Client: The target is a putative tRNA (cytidine(34)-2'-O)-methyltransferase from a Cloacimonadota bacterium, possibly just one domain of it. The binder is a 90-residue minibinder.
Target sequence: MEKIQIALIEPEIPGNTGSIARTCVATDTFLTIVGPIPFDISDKQVRRAGLDYWPHLRHEYLNSFEEFLKKYQNRRLILTSARLGENYSDFKFQKGDILLMGKETMGIEKGFLHSGKHPVVHLPMWGETRSLNLANASTVFLYEAYRQLGFGV
Starting design: MSRAEQVLAGLYGDSPRSREFLKENPDFRNTMLAALESMTPEELRAVARLADGDDEESDIIQDYVTAKMADNDDFPAARARLQDYLRRNQ
Which part of the target does the binder cover, and how?

Consultant: Mostly loops: the target's Glu12 to Asn16, Pro36 to Asp40, Lys44 to Arg48, Glu104 and Thr105, and Glu128 to Asn133. Binder helices 1 to 3 cover the first two stretches, with Tyr12 and Phe21 resting on prolines. Helix 5 reaches the target's Ile13, Gly15 and Thr105, and Asp73 and Asp74 meet its Arg130. Every structure and every effect on binding discussed here is computed by a model that scores the interface; nothing is measured.

Client: Which direction does the affinity for the target move with P16E, F21Y and D84E together?

Consultant: Downward, and by a large margin, in the prediction. The working design stays as it is. In it, the binder's Phe21, in helix 2, lies against the target's Pro36, Ile37 and Pro38, while Pro16 (helix 2) and Asp84 (helix 6) have no lasting contact. With the mutations, the model cannot place the binder reliably, so there are no new contacts to read. The cause stays open among the three.

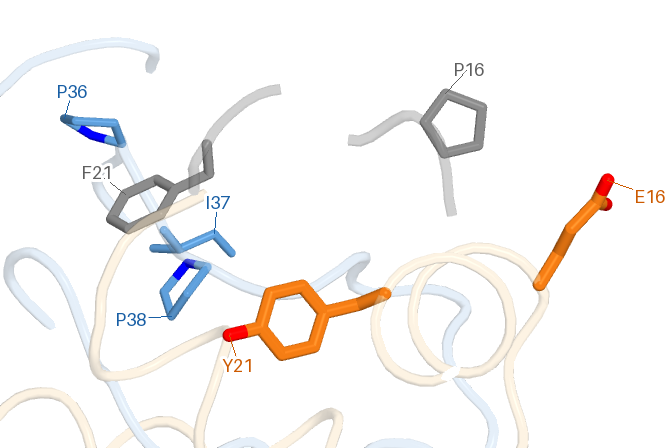
F21Y and P16E, with old side chains in gray, new ones in orange and the target's Pro36, Ile37 and Pro38 in blue; the variant is laid onto the earlier design's pose. Each close-up shows one of several predicted models, with close polar atoms joined by dashes; some don't hold up in repeat predictions, and the text doesn't count them.

Client: Is the combination L11N, Y12W and S58A likely to be harmful to binding?

Consultant: No, it is predicted to be neutral, and the working design is kept. All but one of these positions touch the target through helix 1. Leu11 makes a backbone hydrogen bond to the target's Gln45; Asn11 only grazes Pro14 and Gln45. Tyr12 hydrogen-bonds through its side chain to the backbone of the target's Glu12 and rests on Pro14, Pro38 and Phe39. Trp12 keeps all of that except Phe39, probably because it is also a large aromatic able to hydrogen-bond. In helix 5, residue 58 brushes the target's Arg48 as serine or alanine.

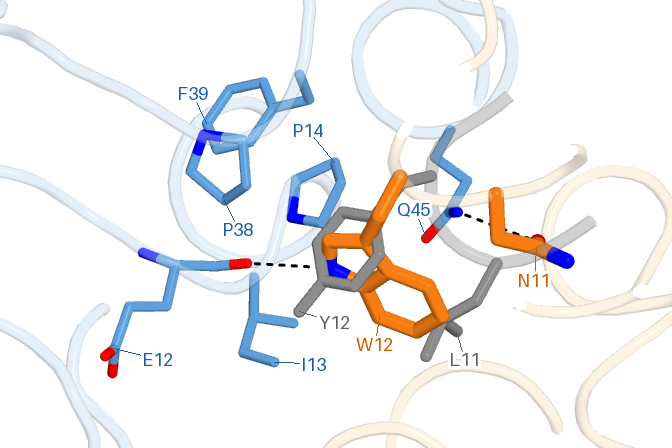
Y12W and L11N beside the target's Glu12, Ile13, Pro14, Pro38, Phe39 and Gln45.

Client: Tell me plainly whether Y12T, A51T and D73S help or harm the binder's binding.

Consultant: They harm it, and badly, according to the prediction, so none is carried forward. Tyr12 makes the contacts just described, Ala51 in helix 4 sits on the target's Gln45, and Asp73, in a loop, forms a salt bridge with the target's Arg130. The variant has no trustworthy pose to compare. Threonine is not aromatic and serine carries no charge, so either loss could plausibly contribute, but the mutations are not separated.

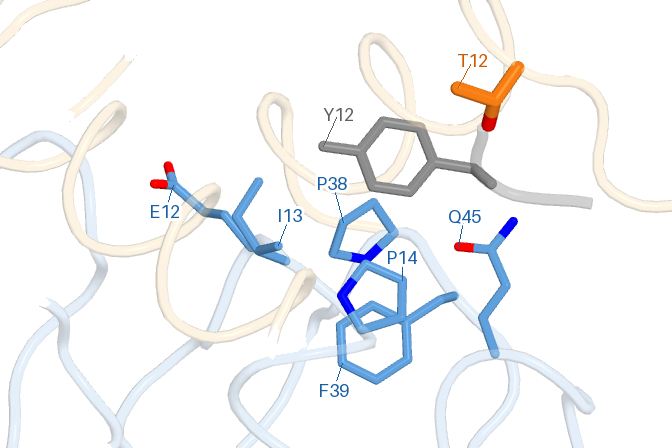
Y12T near the target's Glu12, Ile13, Pro14, Pro38, Phe39 and Gln45, with the variant laid onto the earlier design's pose.

Client: Is the variant with Y12F and F21L predicted to be the better binder here?

Consultant: No, it is predicted to be worse, and the working design stands. Phe12 has no hydroxyl, which likely explains the lost hydrogen bond to the target's Glu12 backbone; it now touches only Pro14. Leu21 slides from Pro36, Ile37 and Pro38 to Pro38, Phe39 and Asp40. The binder's Leu11 loses its bond to Gln45, and Arg17 loses its contact with Phe39 and its hydrogen bond to Tyr61. New hydrogen bonds, from Ser18 to the target's Asp43 and from Gln62 to the backbone of Asn16, do not make up for this in the prediction.

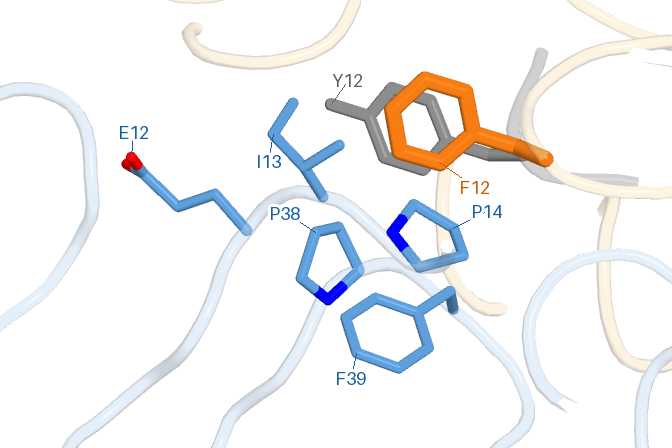
Y12F beside the target's Glu12, Ile13, Pro14, Pro38 and Phe39.

Client: What would you expect F21H, Q62L and A70S to do to the strength of binding, if anything?

Consultant: Probably weaken it a great deal, by the model's estimate. The working design is unchanged. Phe21 covers the Pro36 to Pro38 stretch of the target. In helix 5, Gln62 rests on Ile13 and Gly15 and hydrogen-bonds to the backbone of Gly15, while Ala70 sits on Thr105. No dependable pose emerges for the variant. Leucine cannot make glutamine's side-chain hydrogen bond, which may matter, but the other two mutations could be equally to blame.

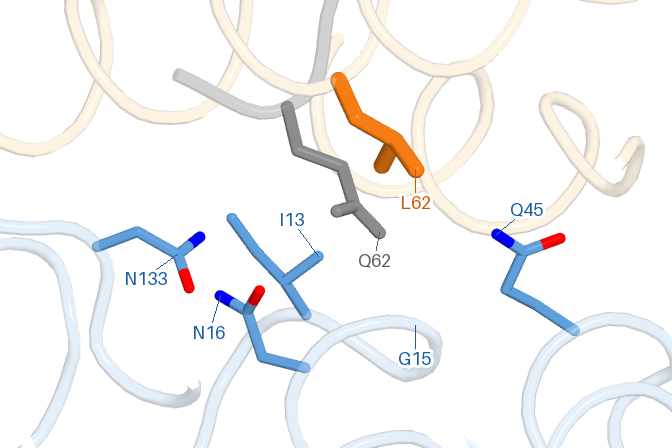
Q62L near the target's Ile13, Gly15, Asn16, Gln45 and Asn133.

Client: Does the variant with L8I, S18G and E20R retain, exceed or fall short of the binding of the working design?

Consultant: It falls short of it, the model predicts, so the working design remains. Ser18, in helix 2, hydrogen-bonds through its side chain to the backbone of the target's Pro38. Glycine has no side chain to do this and just skims Pro38 and Phe39. Positions 8 (helix 1) and 20 (helix 2) have no lasting target contact before or after. The binder's Tyr12 also loses touch with Phe39. The lost hydrogen bond is a possible reason, not an isolated one.

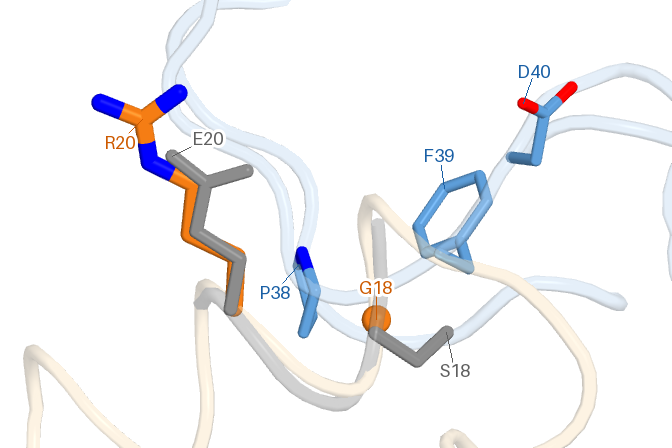
S18G and E20R near the target's Pro38, Phe39 and Asp40.

Client: Which direction does the affinity move with F21Y, F75L and A77V?

Consultant: Upward, in the prediction, and all three mutations enter the working design. Tyr21 keeps the same contacts as Phe21, with the target's Pro36, Ile37 and Pro38, presumably because the aromatic ring is retained. In helix 6, position 75 touches nothing on the target before or after, and Val77 gains only a glancing contact with Glu128. These contacts do not really account for the gain. F21Y also belongs to the first variant, which does poorly, so its partners appear to matter.

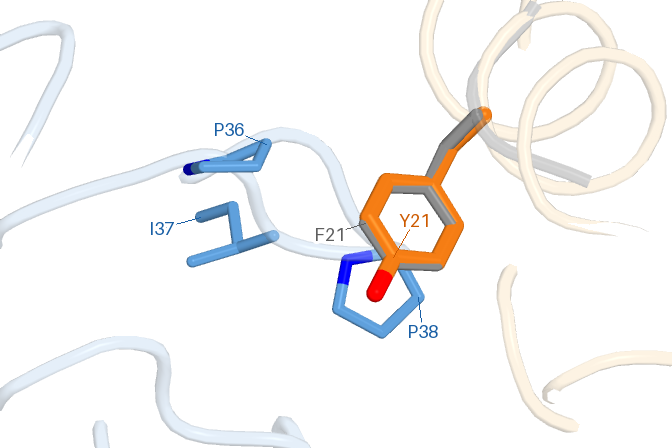
F21Y against the target's Pro36, Ile37 and Pro38.

Client: Are E57G and D71G likely to be harmful to binding?

Consultant: No, likely neutral, as the model sees it, and neither is adopted. Both residues sit in loops without lasting target contact, as acids or as glycines. That fits the flat result, even though the binder's Ala51 loses its contact with the target's Gln45.

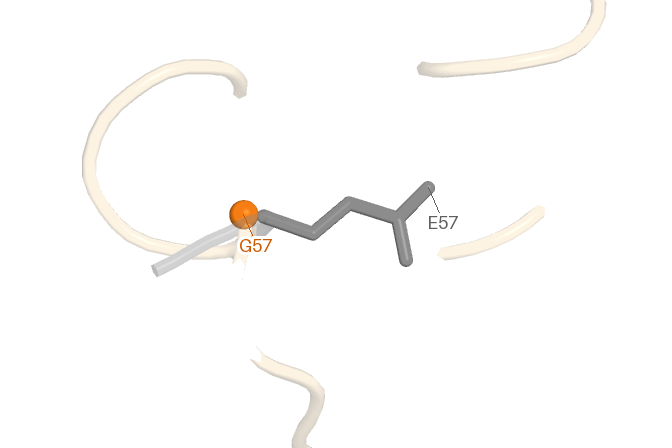
E57G, with no target residue close enough to be drawn.

Client: Do L11Y, D55N and Q62K help or harm the binding? Tell me plainly.

Consultant: They harm it, severely, in the prediction, and the working design is retained. There, Leu11 holds Gln45 through its backbone, and Asp55, in a loop, pairs with the target's Arg48. Gln62 rests on Ile13 and Gly15 and hydrogen-bonds to Asn16. The variant's own pose is too uncertain to interpret. D55N removes the negative charge facing Arg48, a plausible cost, though the other two changes may contribute as much.

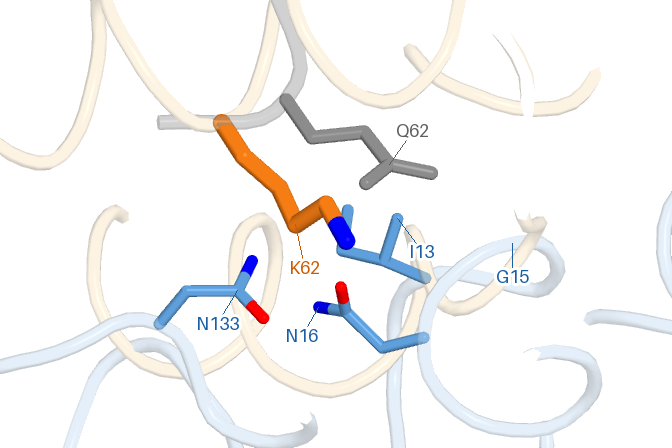
Q62K near the target's Ile13, Gly15, Asn16 and Asn133, with the variant laid onto the earlier design's pose.

Client: Is the variant with S15K, Y21F and T66N predicted to be the better binder?

Consultant: No, it is predicted to be far worse, and nothing changes in the working design. Ser15, in a loop, grazes the target's Asp40; Tyr21 covers Pro36 to Pro38; Thr66, in helix 5, lies on Glu104. Again the model finds no convincing placement. Y21F merely restores the starting residue, so it seems unlikely to explain so large a drop alone. S15K and T66N cannot be told apart.

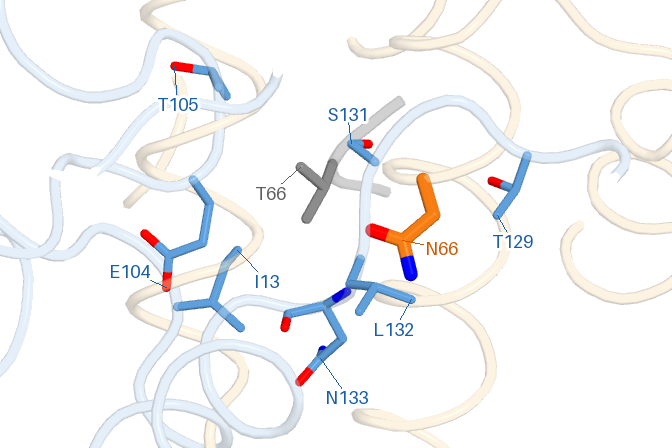
T66N near the target's Ile13, Glu104, Thr105, Thr129, Ser131, Leu132 and Asn133, with the variant laid onto the earlier design's pose.

Client: What would A51E, D55S and A70F do to the strength of binding, if anything?

Consultant: Probably weaken it greatly, the prediction says, so the working design holds. Phe70 reaches much more of the target than Ala70 does: Glu12, Ile13 and Glu104 as well as Thr105. Yet Glu51 loses Gln45 and Ser55 loses the salt bridge to Arg48, although the binder's Asp52 now touches that arginine. Leu11's bond to Gln45, Met69's contact with Thr105 and one of Asp74's bonds to the backbone of Ser131 also vanish. The bulky phenylalanine may displace its neighbors, but it does not act alone here.

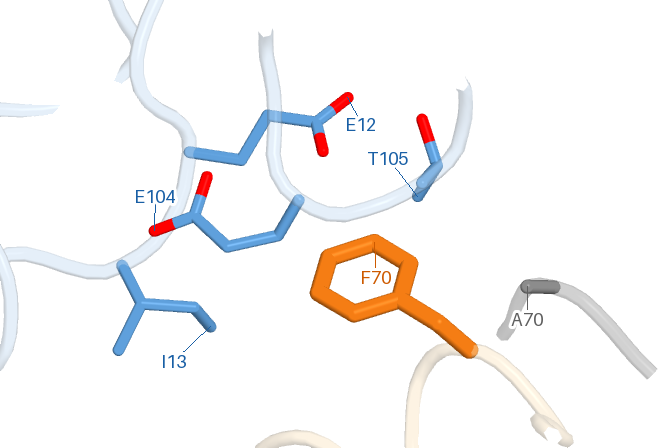
A70F against the target's Glu12, Ile13, Glu104 and Thr105.

Client: Does the variant with Y12K, A70T and V77R retain, exceed or fall short of the working design's binding?

Consultant: It falls well short, by prediction, and is dropped. Tyr12 holds the Glu12 backbone and rests on Pro14, Pro38 and Phe39; Ala70 sits on Thr105; Val77 skims Glu128. No reliable arrangement replaces these. Lysine lacks the aromatic ring that tyrosine lays on the prolines, a likely but unproven part of the loss.

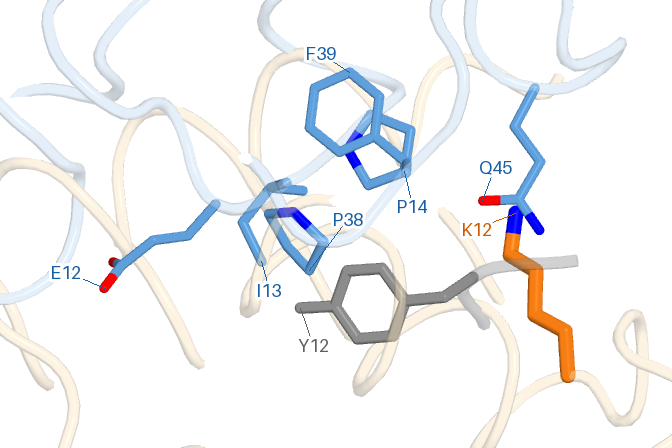
Y12K near the target's Glu12, Ile13, Pro14, Pro38, Phe39 and Gln45, with the variant laid onto the earlier design's pose.

Client: Which way does the affinity go with G10A and T66V?

Consultant: Upward, the model predicts, and both mutations join the working design. Residue 10, in helix 1, keeps its backbone hydrogen bond to the target's Gln45. Thr66 touches only Glu104, whereas Val66 also reaches Ile13 and Thr105. Valine is more hydrophobic, which suits Ile13 and may explain the gain, though G10A comes with it. Ala51's contact with Gln45 is lost.

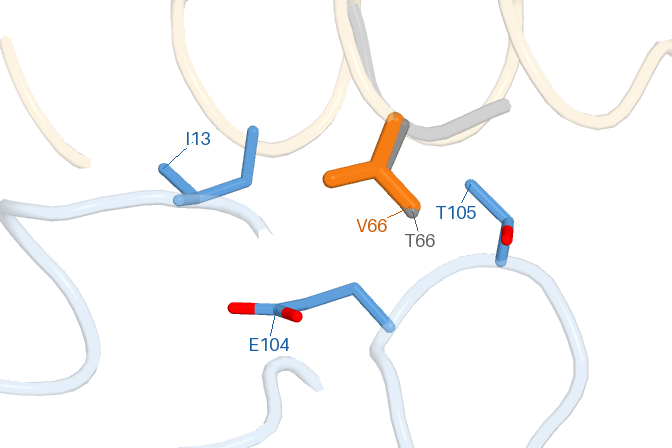
T66V against the target's Ile13, Glu104 and Thr105.

Client: Is the pair M69Y and D74Q likely to be harmful?

Consultant: Yes, likely very harmful, in the model's view, and the working design is untouched. Tyr69, in helix 5, stays on Thr105 as Met69 does, but neighboring Ala70 loses that residue. Asp74, at the start of helix 6, touches Thr129 and Arg130 and hydrogen-bonds to Ser131 and to the backbones of Arg130 and Ser131. Gln74 keeps only Arg130. Losing the negative charge beside that arginine probably hurts, though M69Y is not excluded.

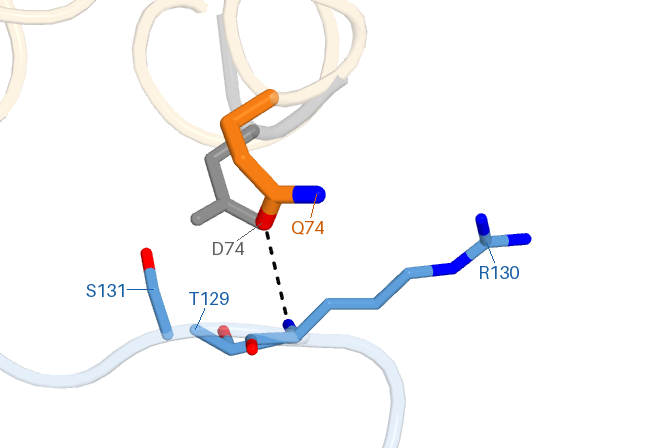
D74Q near the target's Thr129, Arg130 and Ser131.

Client: Plainly, do Y12W, D55Y and D74K help or harm?

Consultant: They harm, and heavily, in the prediction, so the working design stays. Trp12 keeps every contact of Tyr12. Tyr55 even gains a hydrogen bond to the backbone of Gln45 and lies on Arg48, where Asp55 only grazes Arg22 and Arg48. Lys74, however, is left with Ser131 alone, Asp73 loses its salt bridge to Arg130, and Ser18 loses the Pro38 backbone. A positive lysine near Arg130 is likely repelled, which makes D74K the leading suspect, not a proven one.

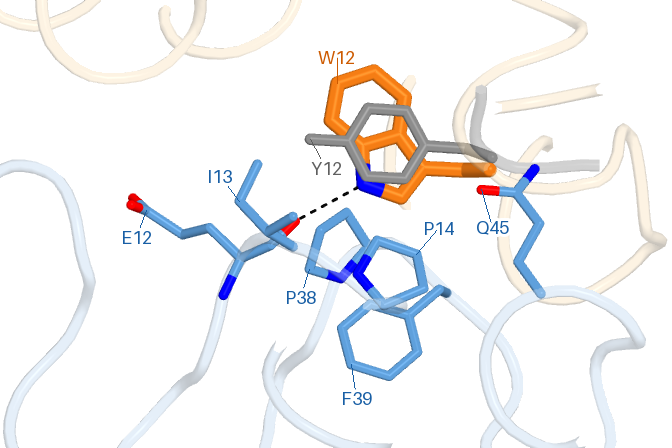
Y12W beside the target's Glu12, Ile13, Pro14, Pro38, Phe39 and Gln45.

Client: Is the variant with S2T, S18G and E57G predicted to be the better binder?

Consultant: Yes, it is predicted to be better, and it becomes the working design. Gly18 gives up the hydrogen bond to the Pro38 backbone and only skims that proline, and Tyr12 loses Phe39. In return, the binder's Arg17 reaches Ile37 and Gln62 bonds to the backbone of Gly15. Residues 2 and 57, both in loops, touch nothing on the target before or after. The contacts do not settle why this wins, particularly as S18G is also in a weaker variant with L8I and E20R.

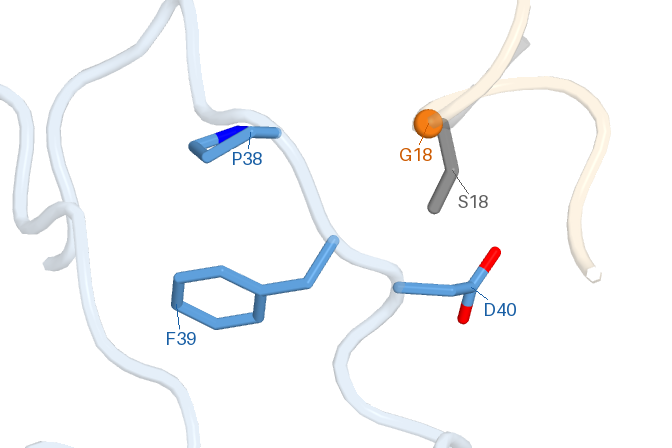
S18G near the target's Pro38, Phe39 and Asp40.

Client: Which design is best overall, and how does it differ from the start?

Consultant: This last one, predicted to bind far better than the starting design. It carries S2T, G10A, S18G, F21Y, E57G, T66V, F75L and A77V.
Final design: MTRAEQVLAALYGDSPRGREYLKENPDFRNTMLAALESMTPEELRAVARLADGDDEGSDIIQDYVVAKMADNDDLPVARARLQDYLRRNQ

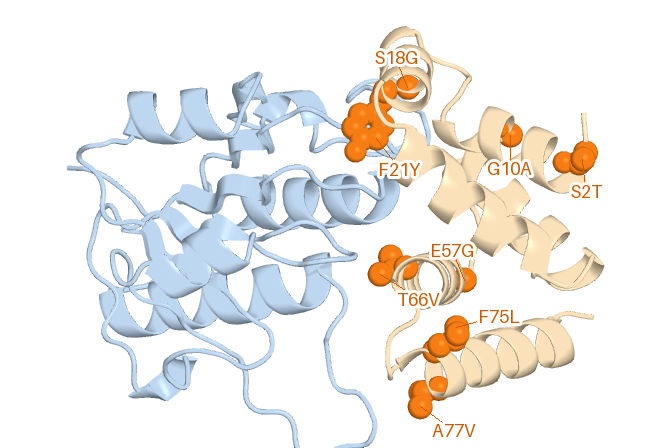
The whole final complex, with the target in pale blue, the binder in pale orange and the side chains that differ from the start as orange spheres.

Client: What, then, does this target want from a binder?

Consultant: The predictions favor an aromatic side chain that can hydrogen-bond at position 12, over the target's Pro14 and Pro38. Tyrosine serves well and tryptophan can be tolerated, while the variants with phenylalanine, threonine or lysine all lose. Position 21 favors an aromatic ring against Pro36, Ile37 and Pro38; leucine and histidine appear only in losing variants.

In helix 5, the predictions favor keeping glutamine at 62, for Ile13, Gly15 and Asn16, and a small hydrophobic valine at 66, near Ile13 and Thr105. Alanine at 70 is best left alone, since serine, threonine and phenylalanine all come in much weaker variants. Acids suit the target's arginines: Asp73 and Asp74 at Arg130, and Asp55 near Arg48. Neutral or positive replacements there appear only in variants that fare much worse.

Two cautions remain. More contact is not automatically better, as A70F shows, and the hydrogen bond from Ser18 seems dispensable in the right company. Most mutations are tried in groups, so these are preferences to test one at a time, not settled rules.